# Fitting a nanobody to the helices of a Rap1a immunity protein

The target, a Rap1a immunity protein domain-containing protein from Burkholderia, poses a problem of mixed chemistry. Its helical site sets hydrophobic side chains among threonines, two acids and an arginine, so a binder must cover greasy surface without stranding polar groups. The structures and the effects of each change are all computed, not measured.

Target sequence: MRWCTRLSAAMVAAATFSAIVPHMQARAATPSADVYRPLTAEALLSGIDNGTLAGSEEGEVRQRTISTNRATSFIYGVADTTAGMAWCPPPRMAATELVVATYGYLTKLSPRDLQAPAAPLITRALKTAYPCIR

Starting nanobody: QVQLQESGGGLVQAGGSLRLSCAASGSISLIFRMGWYRQAPGKQRELLASIGFAGKTNYADSVKDRFTISRDNAKNTVYLQINSLKPEDTAVYYCNSEVFLYGEPLQPYWGQGTQVTVSS

Co-folded model of the target and the binder:
């Protein structure tokens, strides 16, 4: 698999017009905030159980709701790209069945196995629950 | 729409027990999580206990040894058993539910609350 190494460095220096700033500290960037890495199964589960895929300053219920919807949207995206190939949805399948099957599978994994990317494990969960039968 | 019906509150003497119930109704695809909160006058609403669709429970440290949450999926009902009640447990107790309706993303719903009053 070849990896894409396109580098686009367009530096546009914006002129800053600061009269007097006695003390100005740029907010420290969170490590890896903008760097792509595959979502881990642990992070997906934590998003469902602990609200960790939402911002830290939201109310507890809203944080859990946003985080869970982000986690389930990720599950739906993996399901949509793999349906009819890696696994086969039954007729009239409710979308929430994808969440139930994925959660049940991932919660049985060891902490070490949860460090792996979520998408292949979601696919395996769906293949286990809803195999294509010929 | 989801409706949450709370019951089981009331006046109880210190050391006593109550069992709170919350029944959910509506066009529900999945009740993802149900939980109990309380709010005393002048204080912030606090989470006491929650239970997820797979049965995982969580408890606030302040109530872990005295409160038990359980769920009856056939009745779409969550219960909070509250034991060894103290006057500081006096509050309005709220049911919260996070629910997938058919064709909808997860949304939270709140009950109206039930008063628990603990006399010394």
């Amino acid at each position: 698999m070849r990896w894409c190494t396109r580098l686009s460095a367009a530096m546009v220096a914006a002129a800053t017009f600061s009269a007097i700033v006695p003390h100005m500290q740029a907010r420290a960037a969170t490590p890896s905030a903008d760097v792509y890495r595959p979502l881990t199964a642990e992070a997906l589960l934590s998003g469902i159980d602990n609200g960790t895929l939402a911002g830290s300053e939201e109310g507890e219920v809203r944080q859990r709701t946003i985080s869970t919807n982000r986690a389930t949207s990720f599950i739906y995206g993996v399901a949509d790209t793999t349906a009819g190939m890696a696994w086969c949805p039954p007729p009239r399948m409710a979308a929430t069945e994808l969440v139930v099957a994925t959660y049940g599978y991932l919660t049985k994994l060891s902490p070490r196995d949860l460090q792996a990317p979520a998408a292949p494990l979601i696919t395996r969960a769906l293949k286990t629950a809803y195999p294509c039968i010929r | 729409q989801v409706q949450l019906q709370e019951s089981g509150g009331g006046l109880v003497q210190a050391g006593g027990s109550l069992r709170l119930s919350c029944a959910a109704s509506g066009s529900i695809s999945l009740i993802f999580r149900m939980g109990w909160y309380r709010q005393a006058p002048g204080k912030q609403r606090e989470l006491l206990a929650s239970i997820g669709f797979a049965g995982k429970t969580n408890y606030a440290d302040s109530v872990k040894d005295r409160f038990t949450i359980s769920r009856d999926n056939a009745k779409n009902t969550v219960y909070l058993q509250i034991n060894s009640l103290k006057p500081e447990d006096t509050a309005v107790y709220y049911c919260n539910s996070e629910v997938f309706l058919y064709g909808e993303p997860l949304q939270p719903y709140w009950g109206q609350g039930t008063q628990v009053t603990v006399s010394s």

Numbering is sequential along each chain, with no antibody scheme. Changes are always in the nanobody, and each trial builds on the reference, meaning the best design so far.

## The hydrophobic contacts of the loops

Trial 1 makes F100L, P105L and P108A in CDR3, and the prediction falls below the reference. L100 keeps target T96 but loses T72, and A108 only grazes target V61, where proline packed. New contacts from L105 to target N69 and from F32 to target T72 and V99 apparently do not compensate.

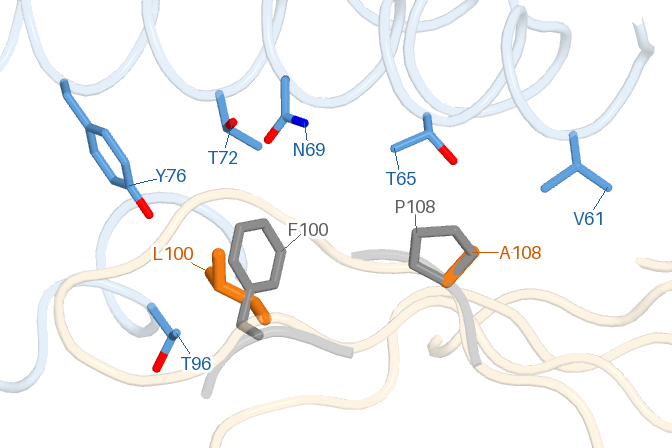
F100L and P108A near target V61, T72 and T96, with old side chains gray, new ones orange and target residues blue. Throughout, dashed lines are the polar contacts of just the one model drawn; the text follows the consensus of the predictions, so the two can differ.

Trial 2 combines S29L and F32I in CDR1, F53W in CDR2 and P108L, and predicted affinity drops sharply. L29 cannot make serine's hydrogen bond to target T96, I32 loses target I48 and T68, and W53 keeps target V100 but leaves Y103. L108 still meets target V61, but the pose shifts, so blame is hard to assign.

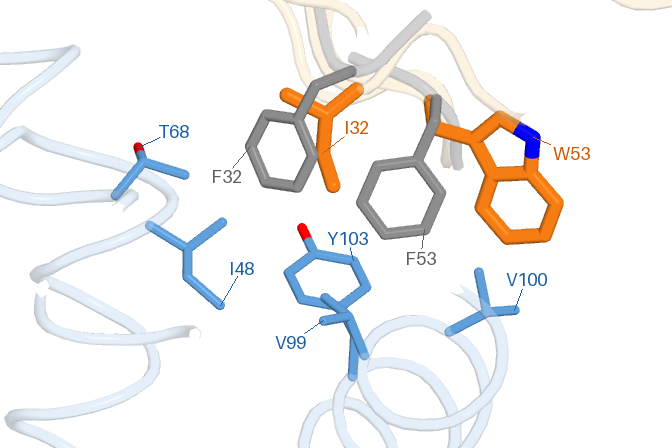
F53W and F32I with target I48, T68, V100 and Y103.

## The polar patches at D49 and N69

Trial 3 pairs G52N in CDR2 with L106T in CDR3, and modelled binding improves. Glycine had no stable contact, whereas N52 hydrogen-bonds to target D49 and Y103. T106 gives up packing on target T65 but adds a second hydrogen bond to N69. The binder's E98 also engages target R64, T65 and T68. Matching polar groups with polar partners plausibly helps, and both changes enter the reference.

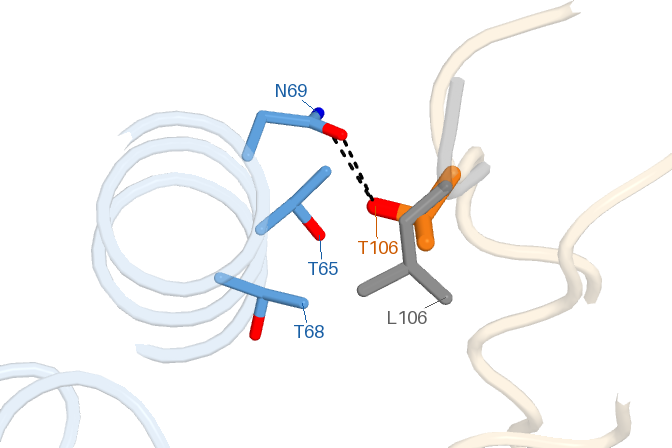
L106T beside target T65, T68 and N69.

Trial 4 tries Y102F and P108D in CDR3, which compute as about level with the reference. Neither ring at 102 holds a target contact. D108 keeps target V61 but loses T65, while E98 trades its contacts with target R64 and T65 for packing on T68. Neither change is kept.

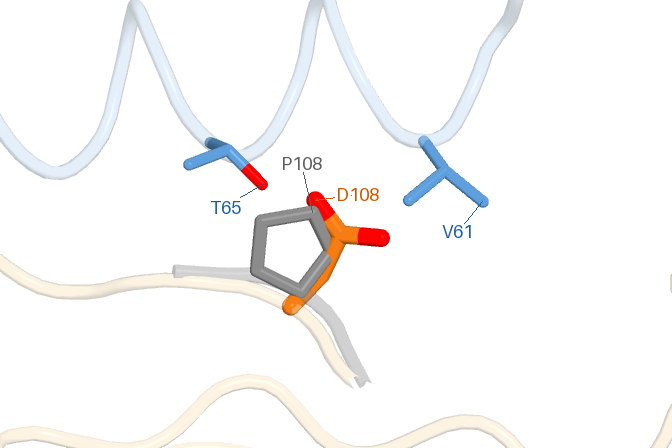
P108D beside target V61 and T65.

Trial 5 makes L30A and R33I in CDR1, along with F53L and T106Y, and expected affinity is far lower. The old residues covered much of the site: L30 lay on target T96 and V100, R33 on R64, F53 on V100 and Y103, and T106 bonded to N69. The variant has no reliable placement, so its contacts cannot identify a culprit.

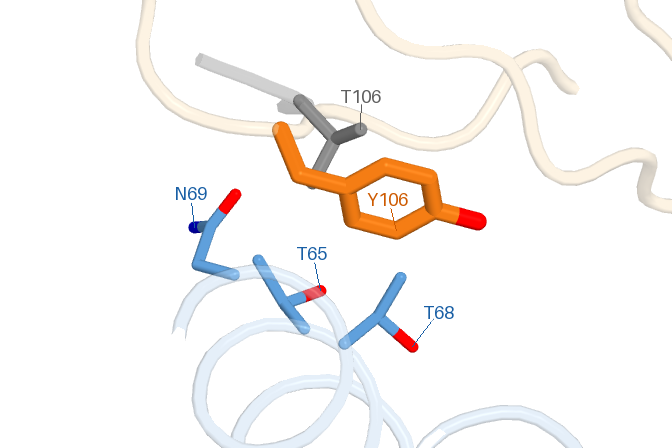
T106Y with target T65, T68 and N69.

## The surface from I48 to Y103

Trial 6 combines F32L and F100L, and predicted binding weakens. L100 keeps target T72 and T96 and adds V99, but L32 loses target I48 and only brushes T68. Position 32 is the likelier cause, since leucine seems too small to span what the ring did.

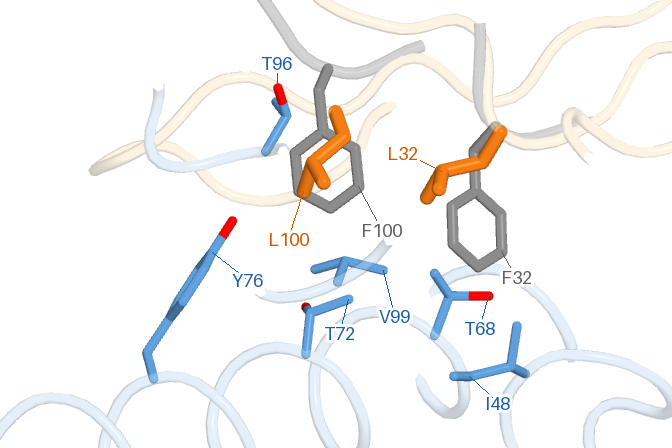
F100L and F32L among target I48, T68, T72, T96 and V99.

Trial 7 makes L30I, N52D, A54R and P108Y, and the model ranks it far below the reference. I30 loses target V100. D52 loses both hydrogen bonds, plausibly because it replaces an amide donor with a negative charge beside target D49. R54 and Y108 bond to target T107 and T68 respectively, but the pose moves and framework Y37 loses its bond to target E60.

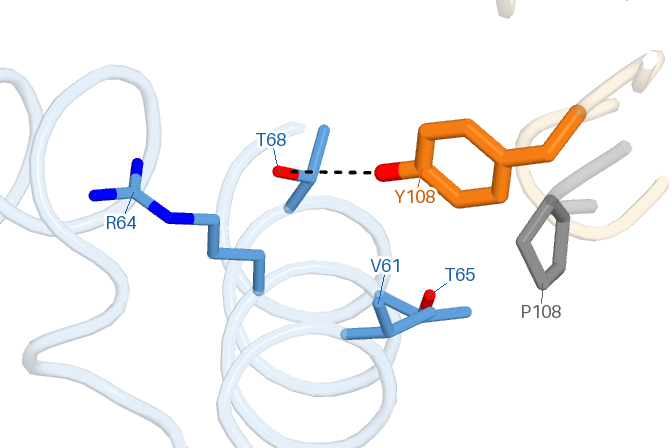
P108Y near target V61, R64, T65 and T68.

## The helix from E60 to T72

Trial 8 tests N96Y and T106Q at either side of the CDR3 loop, and computed affinity goes down. Y96 packs on target V61, which asparagine hardly reached, and bonds to R64. However, Q106 keeps only the backbone bond to target N69, and E98 loses its bonds to target T65 and T68. Threonine's short reach may suit this spot better.

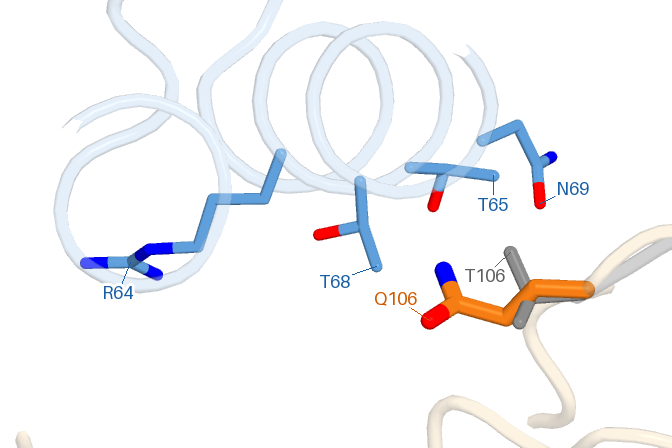
T106Q with target R64, T65, T68 and N69.

Trial 9 combines S29E, N52G, T106L and P108V, leaving predicted binding about unchanged. Reverting 52 and 106 removes their hydrogen bonds, E98 loses its contacts, and V108 keeps only target V61. Meanwhile E29 adds packing on target A94 and T96 and a bond to the T96 backbone, which may offset those losses. The reference stays.

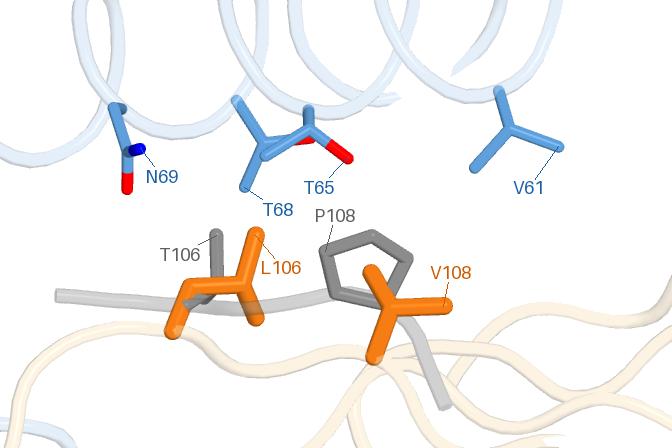
T106L and P108V along target V61, T65, T68 and N69.

## CDR3 between R64 and Y76

Trial 10 makes F100L, L101Y, Y102F and P108D, and the prediction rises above the reference. L100 adds target V99, and the previously idle position 102 now packs on target Y76 and A95. D108 forms a salt bridge with target R64 and a hydrogen bond to T65, while E98 and Y37 also engage R64. Y101, like the leucine before it, has no lasting contact.

Y102F and P108D were neutral in trial 4, so their new contacts seem to depend on the changes at 100 or 101, perhaps through loop shape. All four are carried forward.

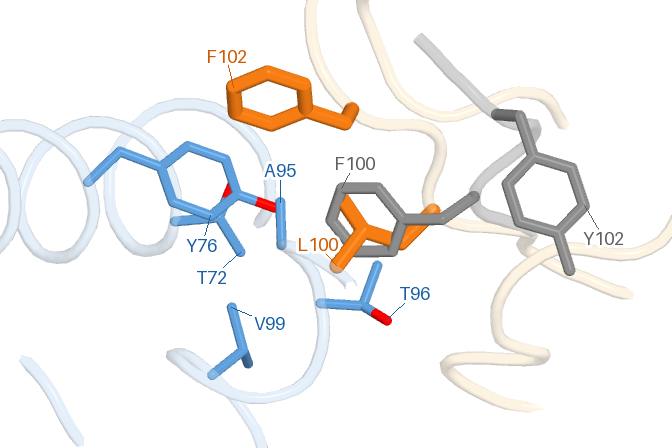
F100L and Y102F with target T72, Y76, A95, T96 and V99.

Trial 11 tries F102R, E104G, P105L and T106Y, and expected affinity declines. R102 keeps target A95 but loses Y76, while Y106 loses the backbone bond to target N69 and finds no replacement. Positions 104 and 105 skim target N69 before and after. Y37 also leaves target E60, so several losses may contribute.

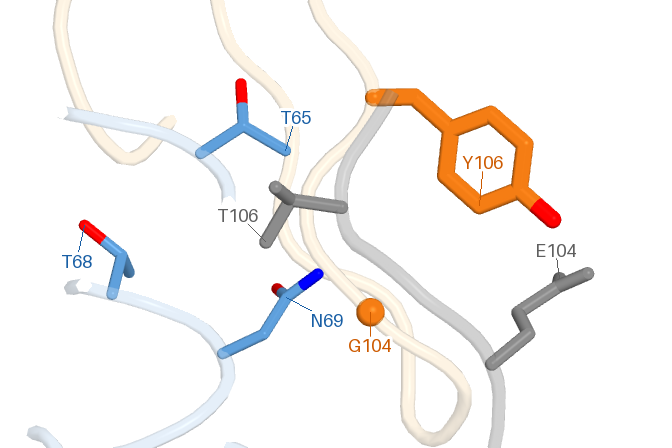
T106Y and E104G near target T65, T68 and N69.

## CDR1 and CDR2 around I48 and D49

Trial 12 makes F32L with P105G and Q107E in CDR3, and modelled binding is weaker. Position 105 still only brushes target N69, and 107 remains out of contact. L32 again loses target I48, and K56 stops packing on target D49. Although T106 regains a bond to target N69, the result strengthens the case for a ring at 32.

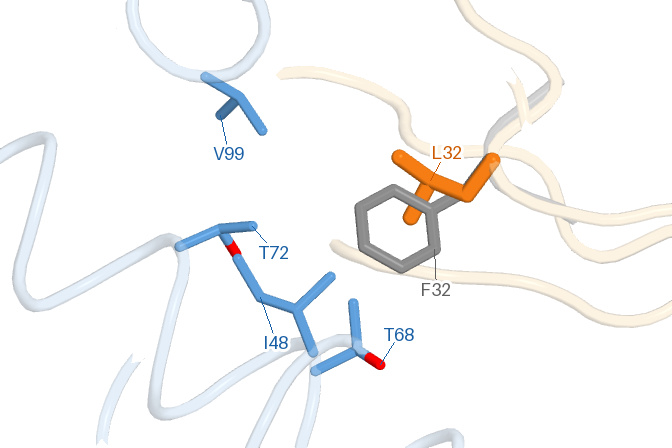
F32L with target I48, T68, T72 and V99.

Trial 13 puts N52F and K56Y into CDR2, and the prediction lands far below the reference. The changes remove N52's hydrogen bond to target Y103 and K56's salt bridge with target D49. No dependable pose emerges, but two bulky rings are plausibly poor partners for that carboxylate.

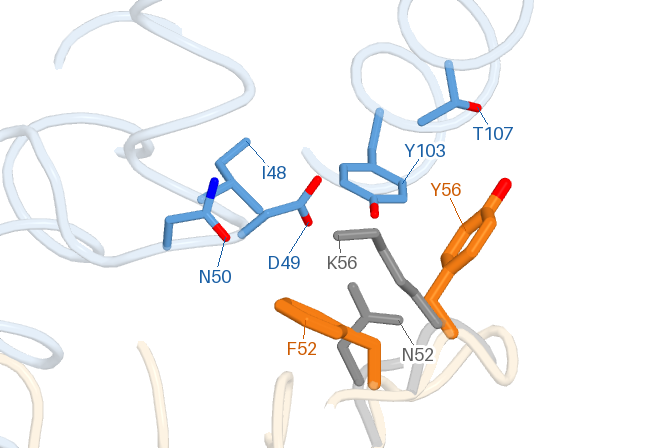
K56Y and N52F, laid onto the earlier design's pose, near target I48, D49 and Y103.

Trial 14 combines A54W, K56H, L100M and D108Q, and computed affinity falls steeply. W54 spreads over target V99, V100 and Y103, but F53 loses its packing there, suggesting that the rings compete. H56 and Q108 give up the salt bridges to target D49 and R64 respectively, and M100 loses target T72.

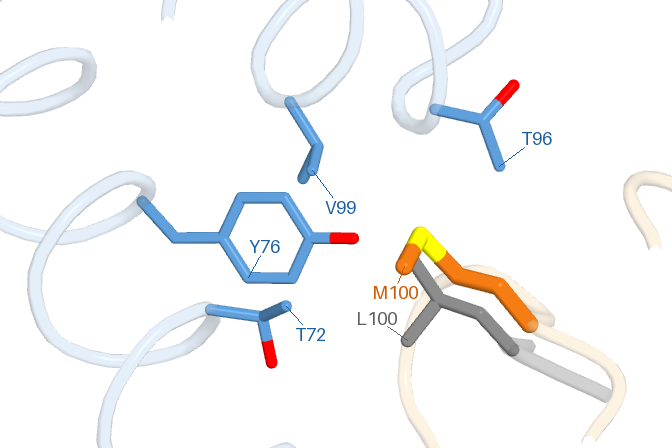
L100M among target T72, Y76, T96 and V99.

## The charges around R64

Trial 15 makes E98A, G103I and P105G in CDR3, and predicted binding improves. A98 gives up a salt bridge to target R64 and a bond to T68, I103 has no stable contact, and G105 only grazes target N69. Elsewhere, R33 swaps a bond to the target I48 backbone for a salt bridge with E60, and T106 regains its second bond to target N69. Removing E98 may free R33 to pair with the target, though the changed residues' own contacts do not explain the gain. All three are kept.

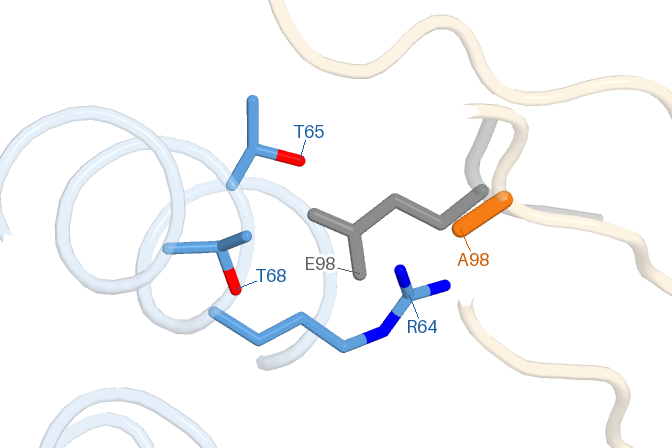
E98A facing target R64, T65 and T68.

## What the target wants

The trial 15 design is the best overall, with a confidently modelled interface and a predicted ranking far above the start. It carries G52N, E98A, F100L, L101Y, Y102F, G103I, P105G, L106T and P108D.

Final nanobody: QVQLQESGGGLVQAGGSLRLSCAASGSISLIFRMGWYRQAPGKQRELLASINFAGKTNYADSVKDRFTISRDNAKNTVYLQINSLKPEDTAVYYCNSAVLYFIEGTQDYWGQGTQVTVSS

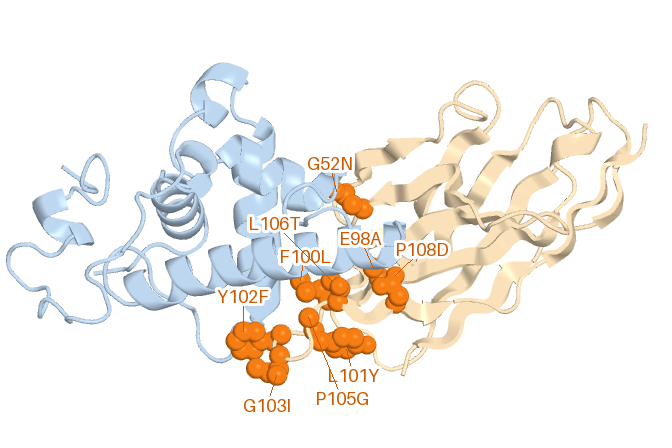
The final complex, with the target pale blue, the binder pale orange and side chains that differ from the start as orange spheres.

No change was tried alone, so these preferences are inferences. The predictions favor hydrophobic cover from binder L30 on target T96 and V100, F32 on I48 and T68, and F53 on V100 and Y103, with a small neighbor at 54. In the final CDR3, they favor L100 on target T72, T96 and V99, together with F102 on Y76 and A95.

For the polar patches, they favor an amide at binder 52 and lysine at 56 near target D49, and threonine at 106 against target N69. Binder R33 and Y37 pair with target E60, while D108 answers target R64 without needing a second acid at 98.

The predictions argue against aliphatic replacements for F32, an acid at 52, bulky rings at 52, 54 or 56, and glutamine or tyrosine at 106.